User: The target is the SecDF P1 head subdomain domain-containing protein from Burkholderiales.

Target sequence: MIGLIAGFALTCSVAAHAETVRIPVQSAAVAHDDVTNQDFVDVKLTPEGQRNLAAFTRDRVGKMIHIRADDVMLTSPTVMSPIEGGALRLSPGVDGFGGMSAQQIAQRLSTGSTINVSDDK

Starting antibody Fv, numbered sequentially along each chain: VH: EVQLVQSGAEVKKPGASVKVSCKASGYDADFFYMHWVRQAPGQGLEWIGYIDYGSGSTTYRRKFQGRVTMTADTSTSTVYMELSSLRSEDTAVYYCARSQQASFLLGYWGQGTLVTVSS VL: DVQVTQSPSSLSASVGDRVTITCRSSQSVLYDNGKYLLSWYLHKPGKAPQLLIYEASKRVSGVPDRFSGSGSGTDFTLTISSLQPEDFATYYCQQGSYNTWTFGQGTKVEIK

The predicted pose of the binder on its target:
């Protein structure tokens, strides 16, 4: 009987697609927050980086995003609001910045590199 | 040291508008949001909304949508909150408070601005 | 919108007492990284509010050890282990979710 059509459709289900966006960086610096007594990395974006991050975050409020430099996952924050300015503050996760210090991240990013932001691990 | 300094007290009639300013110093504004929170006499704290300094983008509590406008002047590190069509129940102390990106903690507060709405 | 309800609305206590204030959110404030979007504030008349606890249990730098936060899911607690004279104030819990920021109605802690 034809009751297995749903099974066929489910077994051919849509491949998971992750969206990843390149965010060109202008500069980065360590910033200390006296309220939390934590070090953050303050990233200033190029105009292209600003547009890319704004477009990516506009539809992802309340969703976790994953921020990488090259292959290294730096932090995985939840988007609290669309990030539409030319500035991004990287907050350390539970284990810091993927085993690197804020100074190491700022140095890596201050050479005019890019970060990659995705909605899938 | 981060300081948030607000404009002085205002007395308004019902139906008027009020515009309160909040000048920030001691930090790079690009990485922060400015919130407005009010407290009416005998009442608790009530969040109004916030503005992103860098983009000028705003988010308002639904109750205030259509009556509140927030703007930023990045050249003077000042944000403004304008509340229109004032009613007596809008009498309150209005605070600005700063949060950082990807955070909801309000670690720094202005001194407050009393707005009195009376006929 | 997420609502946050505090209990009690007021209490009377003496210096040295252990004080417990509860906060209930109408829906979970947990987000995908395992953090709770729940903060506690102290507010005295004529002064700006002061942040005490963020992420449910993390103490702001310089806040005394007698203040602690705990809880999970929708139920959260602020504890003052030994009340001091400067602790008589109104306390607010606050949740921040992606489109709204909501304060509880407050708990006034008064001298007995």
């Amino acid at each position: 009987m034809i009751g297995l059509i749903a099974g066929f459709a489910l077994t051919c289900s849509v491949a998971a697609h992750a969206e990843t966006v390149r965010i060109p960086v202008q500069s980065a610096a360590v910033a200390h927050d006296d309220v939390t007594n934590q070090d953050f990395v303050d990233v200033k974006l190029t105009p292209e980086g600003q547009r890319n991050l704004a477009a990516f975050t506009r539809d992802r409020v309340g969703k976790m995003i994953h921020i990488r430099a090259d292959d290294v996952m730096l932090t995985s924050p939840t988007v609290m609001s669309p990030i539409e300015g030319g500035a991004l503050r990287l907050s350390p996760g539970v284990d810091g910045f993927g085993g690197m210090s804020a100074q190491q991240i700022a140095q890596r990013l201050s050479t005019g590199s890019t970060i990659n932001v995705s909605d899938d691990k | 040291e981060v300081q948030l300094v607000q404009s002085g007290a205002e007395v308004k009639k019902p139906g008027a508008s009020v515009k309160v300013s909040c000048k920030a110093s001691g930090y790079d504004a690009d990485f922060f949001y400015m919130h407005w929170v009010r407290q009416a006499p005998g009442q608790g704290l009530e969040w109004i909304g916030y503005i992103d300094y860098g983009s000028g983008s705003t988010t308002y509590r639904r109750k205030f949508q259509g009556r509140v406008t927030m703007t930023a002047d990045t050249s003077t590190s000042t944000v403004y909150m304008e509340l229109s069509s004032l009613r007596s129940e809008d009498t309150a102390v209005y605070y600005c408070a700063r949060s950082q990106q990807a955070s909801f903690l309000l670690g720094y507060w202005g001194q407050g601005t009393l707005v009195t709405v009376s006929s | 919108d997420v609502q946050v309800t505090q209990s009690p609305s007021s209490l009377s206590a003496s210096v040295g007492d252990r004080v417990t204030i509860t906060c209930r959110s109408s829906q979970s404030v947990l987000y995908d990284n395992g953090k709770y979007l729940l903060s506690w504030y102290l507010h005295k008349p004529g002064k700006a509010p002061q942040l005490l606890i963020y992420e449910a249990s993390k103490r702001v730098s310089g806040v005394p050890d007698r203040f602690s936060g705990s809880g999970s899911g929708t139920d959260f607690t602020l504890t003052i282990s030994s009340l001091q004279p400067e602790d008589f104030a109104t306390y607010y819990c606050q949740q921040g979710s992606y489109n709204t920021w909501t304060f509880g109605q407050g708990t006034k802690v008064e001298i007995k």

Reply: All structures and binding effects here are predicted, not measured.

User: Do VL Y31T and N99M reduce affinity for the target?

Reply: No, predicted affinity increases. VL Asn99 only grazes target Val61, whereas methionine lies against Val61 and Pro82, plausibly a better match for these nonpolar residues. VL Thr31 keeps the contact with target Thr78, to which VL Asn33 gains a hydrogen bond. Either change could be responsible, and this mutant becomes the template for further changes.

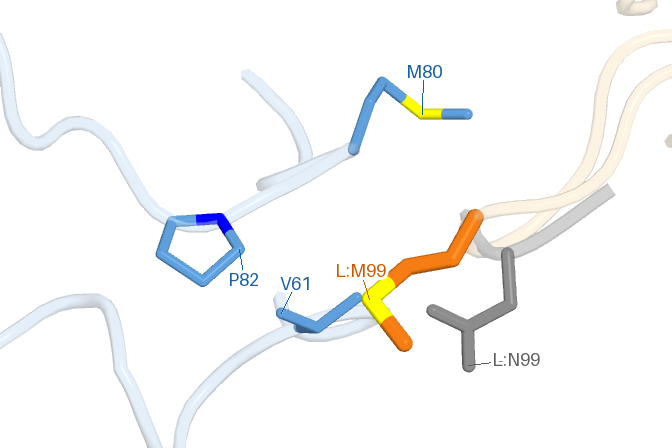
VL N99M near target Val61, Met80 and Pro82, with the old side chain gray, the new orange and the target blue. Dashes in these pictures mark polar contacts in a single prediction; the discussion ignores those that don't recur across predictions.

User: How does predicted affinity respond to VL N33D and V60A?

Reply: It rises, and both changes join the template. VL Asp33 keeps the hydrogen bond to target Thr78 and trades Met64 and Ser76 for Pro77. The smaller VL Ala60 largely releases target Val35, perhaps making room for VL Ser61, which now rests against Val35 and bonds to the target's Asp34 backbone.

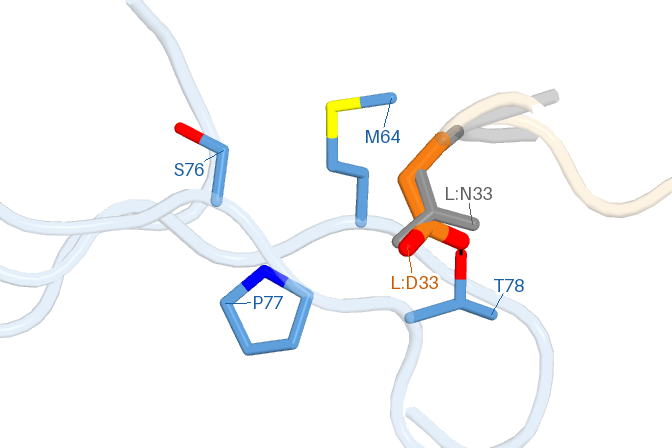
VL N33D near target Met64, Ser76, Pro77 and Thr78.

User: If we make VH Y50T and A102W, do we lose affinity?

Reply: Yes, predicted affinity falls, so the template stays. Where alanine made little contact, VH Trp102 spreads across target Pro77, Thr78, Val79, Ile83 and Leu88. However, VH Thr50 loses a faint contact with target Ser81, and VH Tyr33 loses its hydrogen bond there. The added bulk may disturb the neighboring fit.

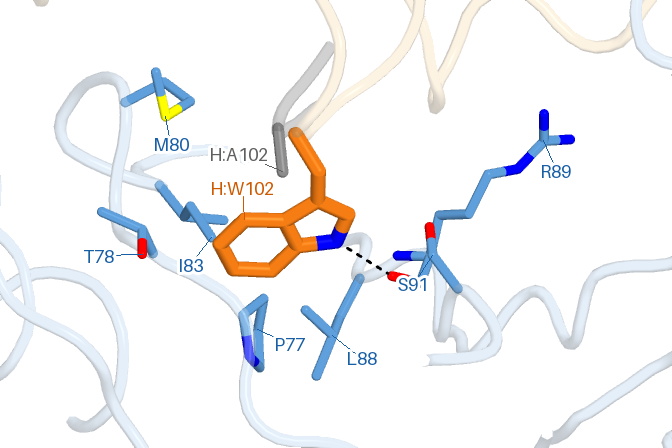
VH A102W near target Pro77, Thr78, Ile83 and Leu88.

User: Could VH G54Q with VL S61M, Y98V and M99L weaken the interaction?

Reply: Yes, weaker binding is predicted, and none is kept. VL Met99 meets target Val61, Ser81 and Pro82 and pairs backbones with Met80, while branched leucine merely brushes Val61. VH Gln54, VL Met61 and VL Val98 all make contacts, but VH Asp28 loses its salt bridge to target Lys44.

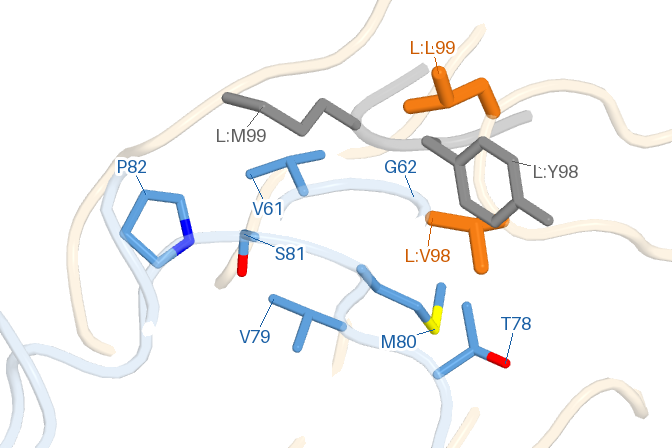
VL Y98V and M99L near target Val61, Gly62, Met80 and Pro82.

User: Do VH Q100E and A102N favor binding or disfavor it?

Reply: Neither, the predictions suggest, so the template stands. VH Glu100 turns a hydrogen bond with target Arg89 into a salt bridge but leaves Phe40. Unlike alanine, VH Asn102 bonds to the target backbone at Thr78 and Met80. Contacts lost by VH Asp28 and Phe31 may offset these gains.

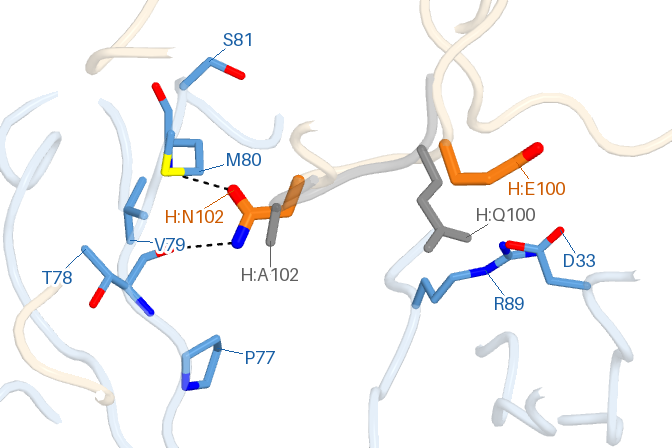
VH Q100E and A102N near target Thr78, Met80 and Arg89.

User: Should I expect VH D28W and Y50G to boost binding?

Reply: No, expect about the same affinity, and the same template. VH Trp28 gives up the salt bridge to target Lys44, and VH Gly50 loses a light touch on target Ser81. New hydrogen bonds, from VH Tyr27 to target Asp42 and from VH Asp30 to the target's Gly86 backbone, may compensate.

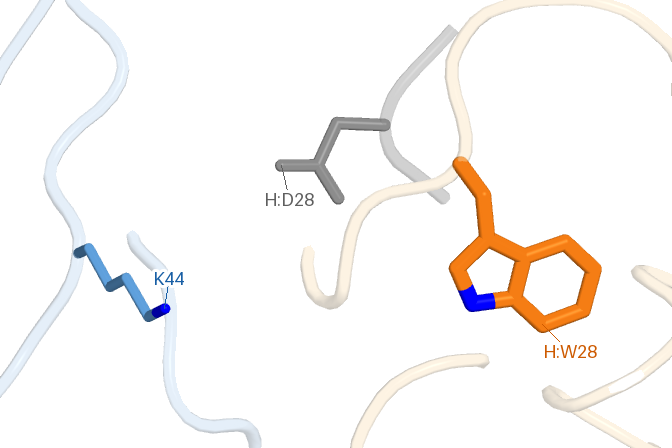
VH D28W near target Lys44.

User: Do VH A102N and L105F with VL D32N and Y98E reduce affinity?

Reply: No, predicted affinity seems steady, and the template is unchanged. VH Asn102 and VL Asn32 bond to the target backbone at Met80 and Gly62 respectively, and VH Phe105 leans on target Thr36. This may balance VL Glu98 giving up most of the tyrosine's contact with target Val61, Gly62, Thr78 and Met80.

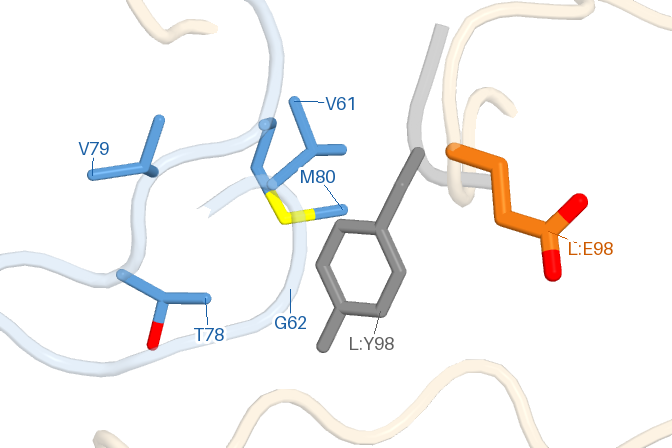
VL Y98E near target Val61, Gly62, Thr78 and Met80.

User: Describe the effect of VL T31D and D33W on predicted affinity.

Reply: It falls sharply, so both are dropped. VL Trp33 abandons target Pro77 and the Thr78 hydrogen bond for Thr75, Ser76 and Gly93. VL Asp31 only skims target Thr78, and VL Tyr98 loses contact with it. A bulky ring or a poorly paired charge may disrupt this patch, but the mutant cannot separate the two.

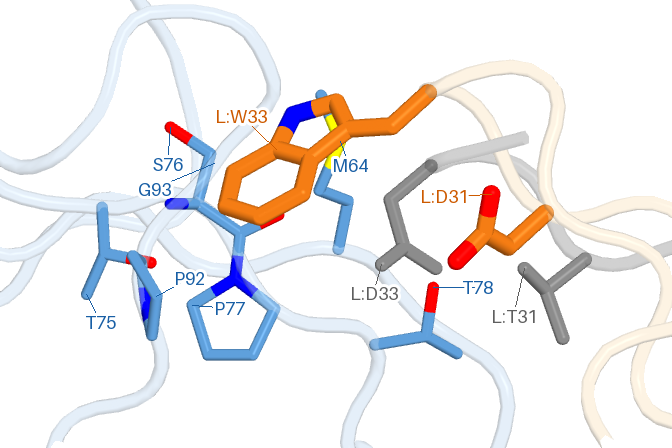
VL D33W and T31D near target Thr75, Ser76, Pro77 and Thr78.

User: If we make VH Y33L, D52N and Y108R with VL M99L, do we lose affinity?

Reply: Yes, computed affinity falls, and the template stays. Lacking a hydroxyl, VH Leu33 loses the hydrogen bond to target Ser81, and VL Leu99 again retains little of methionine's contact. VH Asn52 remains peripheral. VH Arg108 adds a salt bridge to target Asp34, apparently not enough to compensate.

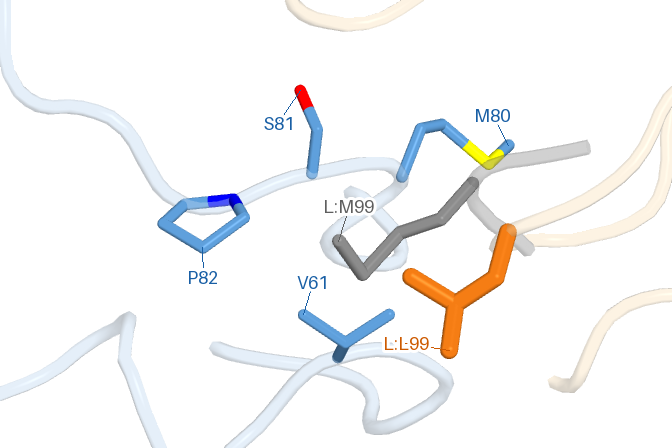
VL M99L near target Val61, Met80, Ser81 and Pro82.

User: Could VH L105F with VL Y98E, M99L and T100L weaken the interaction?

Reply: Yes, the modelled interaction weakens, so none carries forward. VH Phe105 reaches target Thr36, but VL Glu98 loses the tyrosine's contacts and VL position 100 still makes none. VL Leu99 meets target Val61, Gly62 and Met80 but leaves Ser81 and Pro82. VH Ser55 and Ser57 also release target Glu84, suggesting a shifted fit.

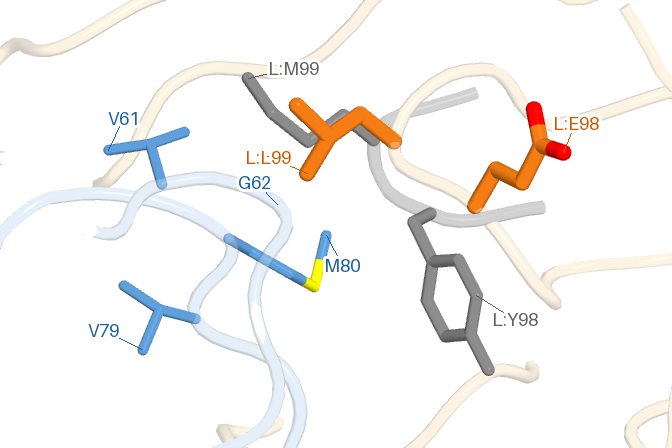
VL M99L and Y98E near target Val61, Gly62 and Met80, with the old binder laid onto the new pose.

User: Do VH D52Y and S103R favor binding or disfavor it?

Reply: Neither, by prediction, so the template holds. VH Tyr52 stays loosely engaged, as aspartate was. VH Arg103 replaces serine's slight contact with target Met80 by bonding to Gln38 and lying against Phe40. VL Met99 loses its backbone bond to target Met80, possibly cancelling the gain.

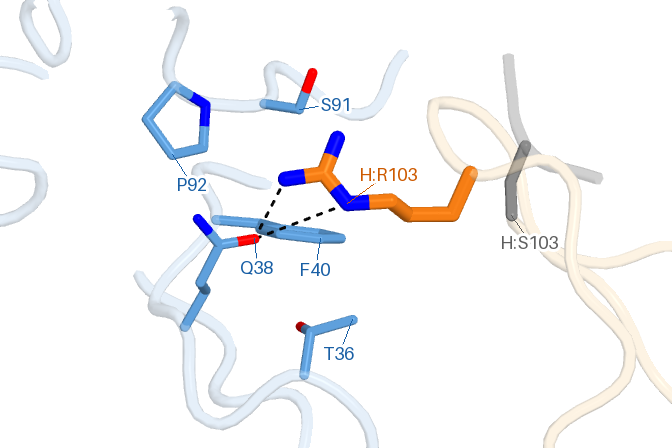
VH S103R near target Thr36, Gln38 and Phe40.

User: Should I expect VH A29L, G54S, Q100E and A102N to boost binding?

Reply: Yes, a boost is predicted, and this mutant becomes the template. VH Glu100 gains the salt bridge to target Arg89, though it sits near the like-charged target Asp33. VH Asn102 and Ser54 touch the target only lightly, and VH Leu29, like alanine, has no stable contact. Q100E with A102N was neutral, so A29L, G54S or both seem to contribute, in a way the contacts don't explain.

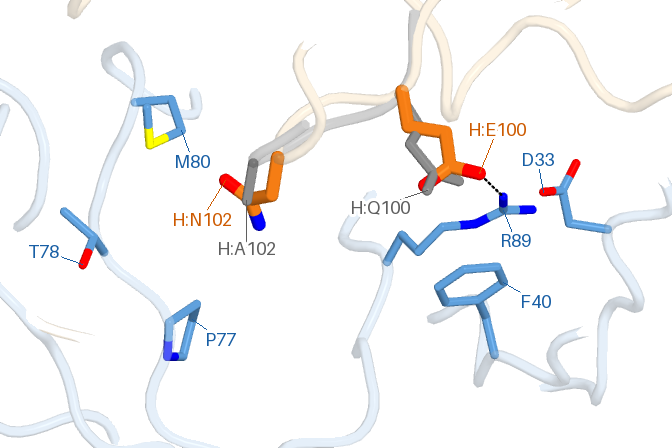
VH Q100E and A102N near target Asp33, Phe40, Met80 and Arg89.

User: Do VH S54G and E100N with VL M99Y and T100L reduce affinity?

Reply: No, computed affinity seems steady, and the template remains. VH Asn100 touches target Arg89 without a salt bridge, and VL Tyr99 keeps only target Val61. VH Gly54 and VL Leu100 make no lasting contact. A new bond from VH Asn102 to the target's Arg89 backbone may offset the losses.

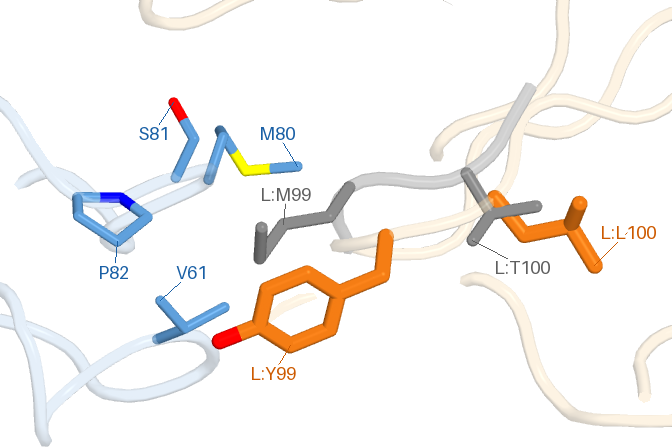
VL M99Y and T100L near target Val61, Met80, Ser81 and Pro82.

User: What happens to predicted affinity with VH S54G and E100P plus VL D32S and Y98L?

Reply: It holds steady, so none is adopted. VH Pro100 loses the salt bridge, VH Gly54 its faint contacts, and VL Leu98 the contact with target Thr78. VL Ser32 and VH Asn102 gain hydrogen bonds to that threonine, perhaps restoring the balance.

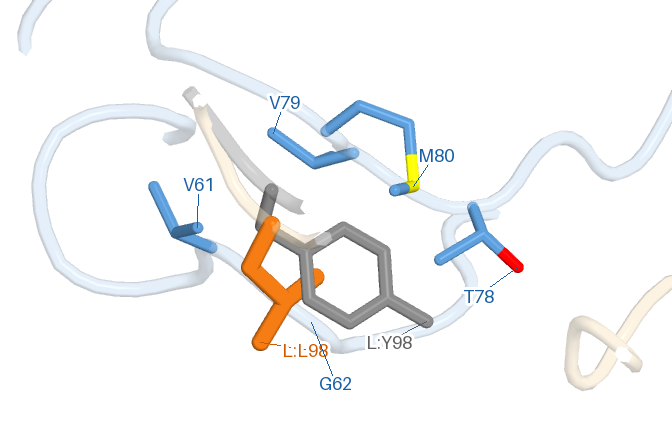
VL Y98L near target Val61, Gly62, Thr78 and Met80.

User: Which design is best overall?

Reply: The template carrying VH A29L, G54S, Q100E and A102N with VL Y31T, N33D, V60A and N99M. It is predicted to bind far better than the start, with a confidently modelled interface.

Final sequence: VH: EVQLVQSGAEVKKPGASVKVSCKASGYDLDFFYMHWVRQAPGQGLEWIGYIDYSSGSTTYRRKFQGRVTMTADTSTSTVYMELSSLRSEDTAVYYCARSEQNSFLLGYWGQGTLVTVSS VL: DVQVTQSPSSLSASVGDRVTITCRSSQSVLTDDGKYLLSWYLHKPGKAPQLLIYEASKRASGVPDRFSGSGSGTDFTLTISSLQPEDFATYYCQQGSYMTWTFGQGTKVEIK

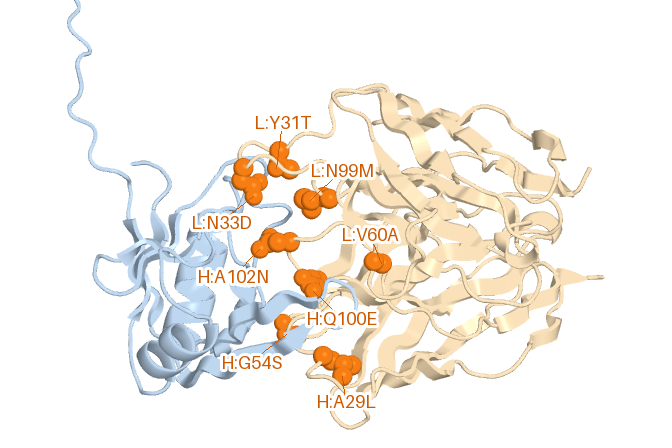
The final complex, with the target pale blue, the binder pale orange and side chains that differ from the start as orange spheres.

User: What does this target want from a binder?

Reply: The predictions favor small polar side chains at VL 31 and 33 beside target Thr78, and methionine at VL 99 against target Val61 and Pro82. Nonpolar and aromatic side chains, VH Phe104 with VL Leu37 and Tyr98, cover target Met80, while the hydroxyls of VH Tyr33 and Ser57 suit target Ser81 and Glu84.

On the target's strands, aromatic VH Phe31 provides broad contact and VH Gln101 bonds to the backbone, though neither is varied. VH Glu100 pairs with target Arg89 and VH Asp28 with target Lys44, but both salt bridges appear replaceable. VL Ser61 holds the target backbone at Asp34 and Val35.

The predictions most disfavor VL Asp31 combined with Trp33. They also disfavor VH Thr50 with Trp102, and every mutant containing VL Leu99, although it never appears alone and a mutant with tyrosine there is tolerated. Extra contact from a larger side chain does not by itself mean better predicted binding.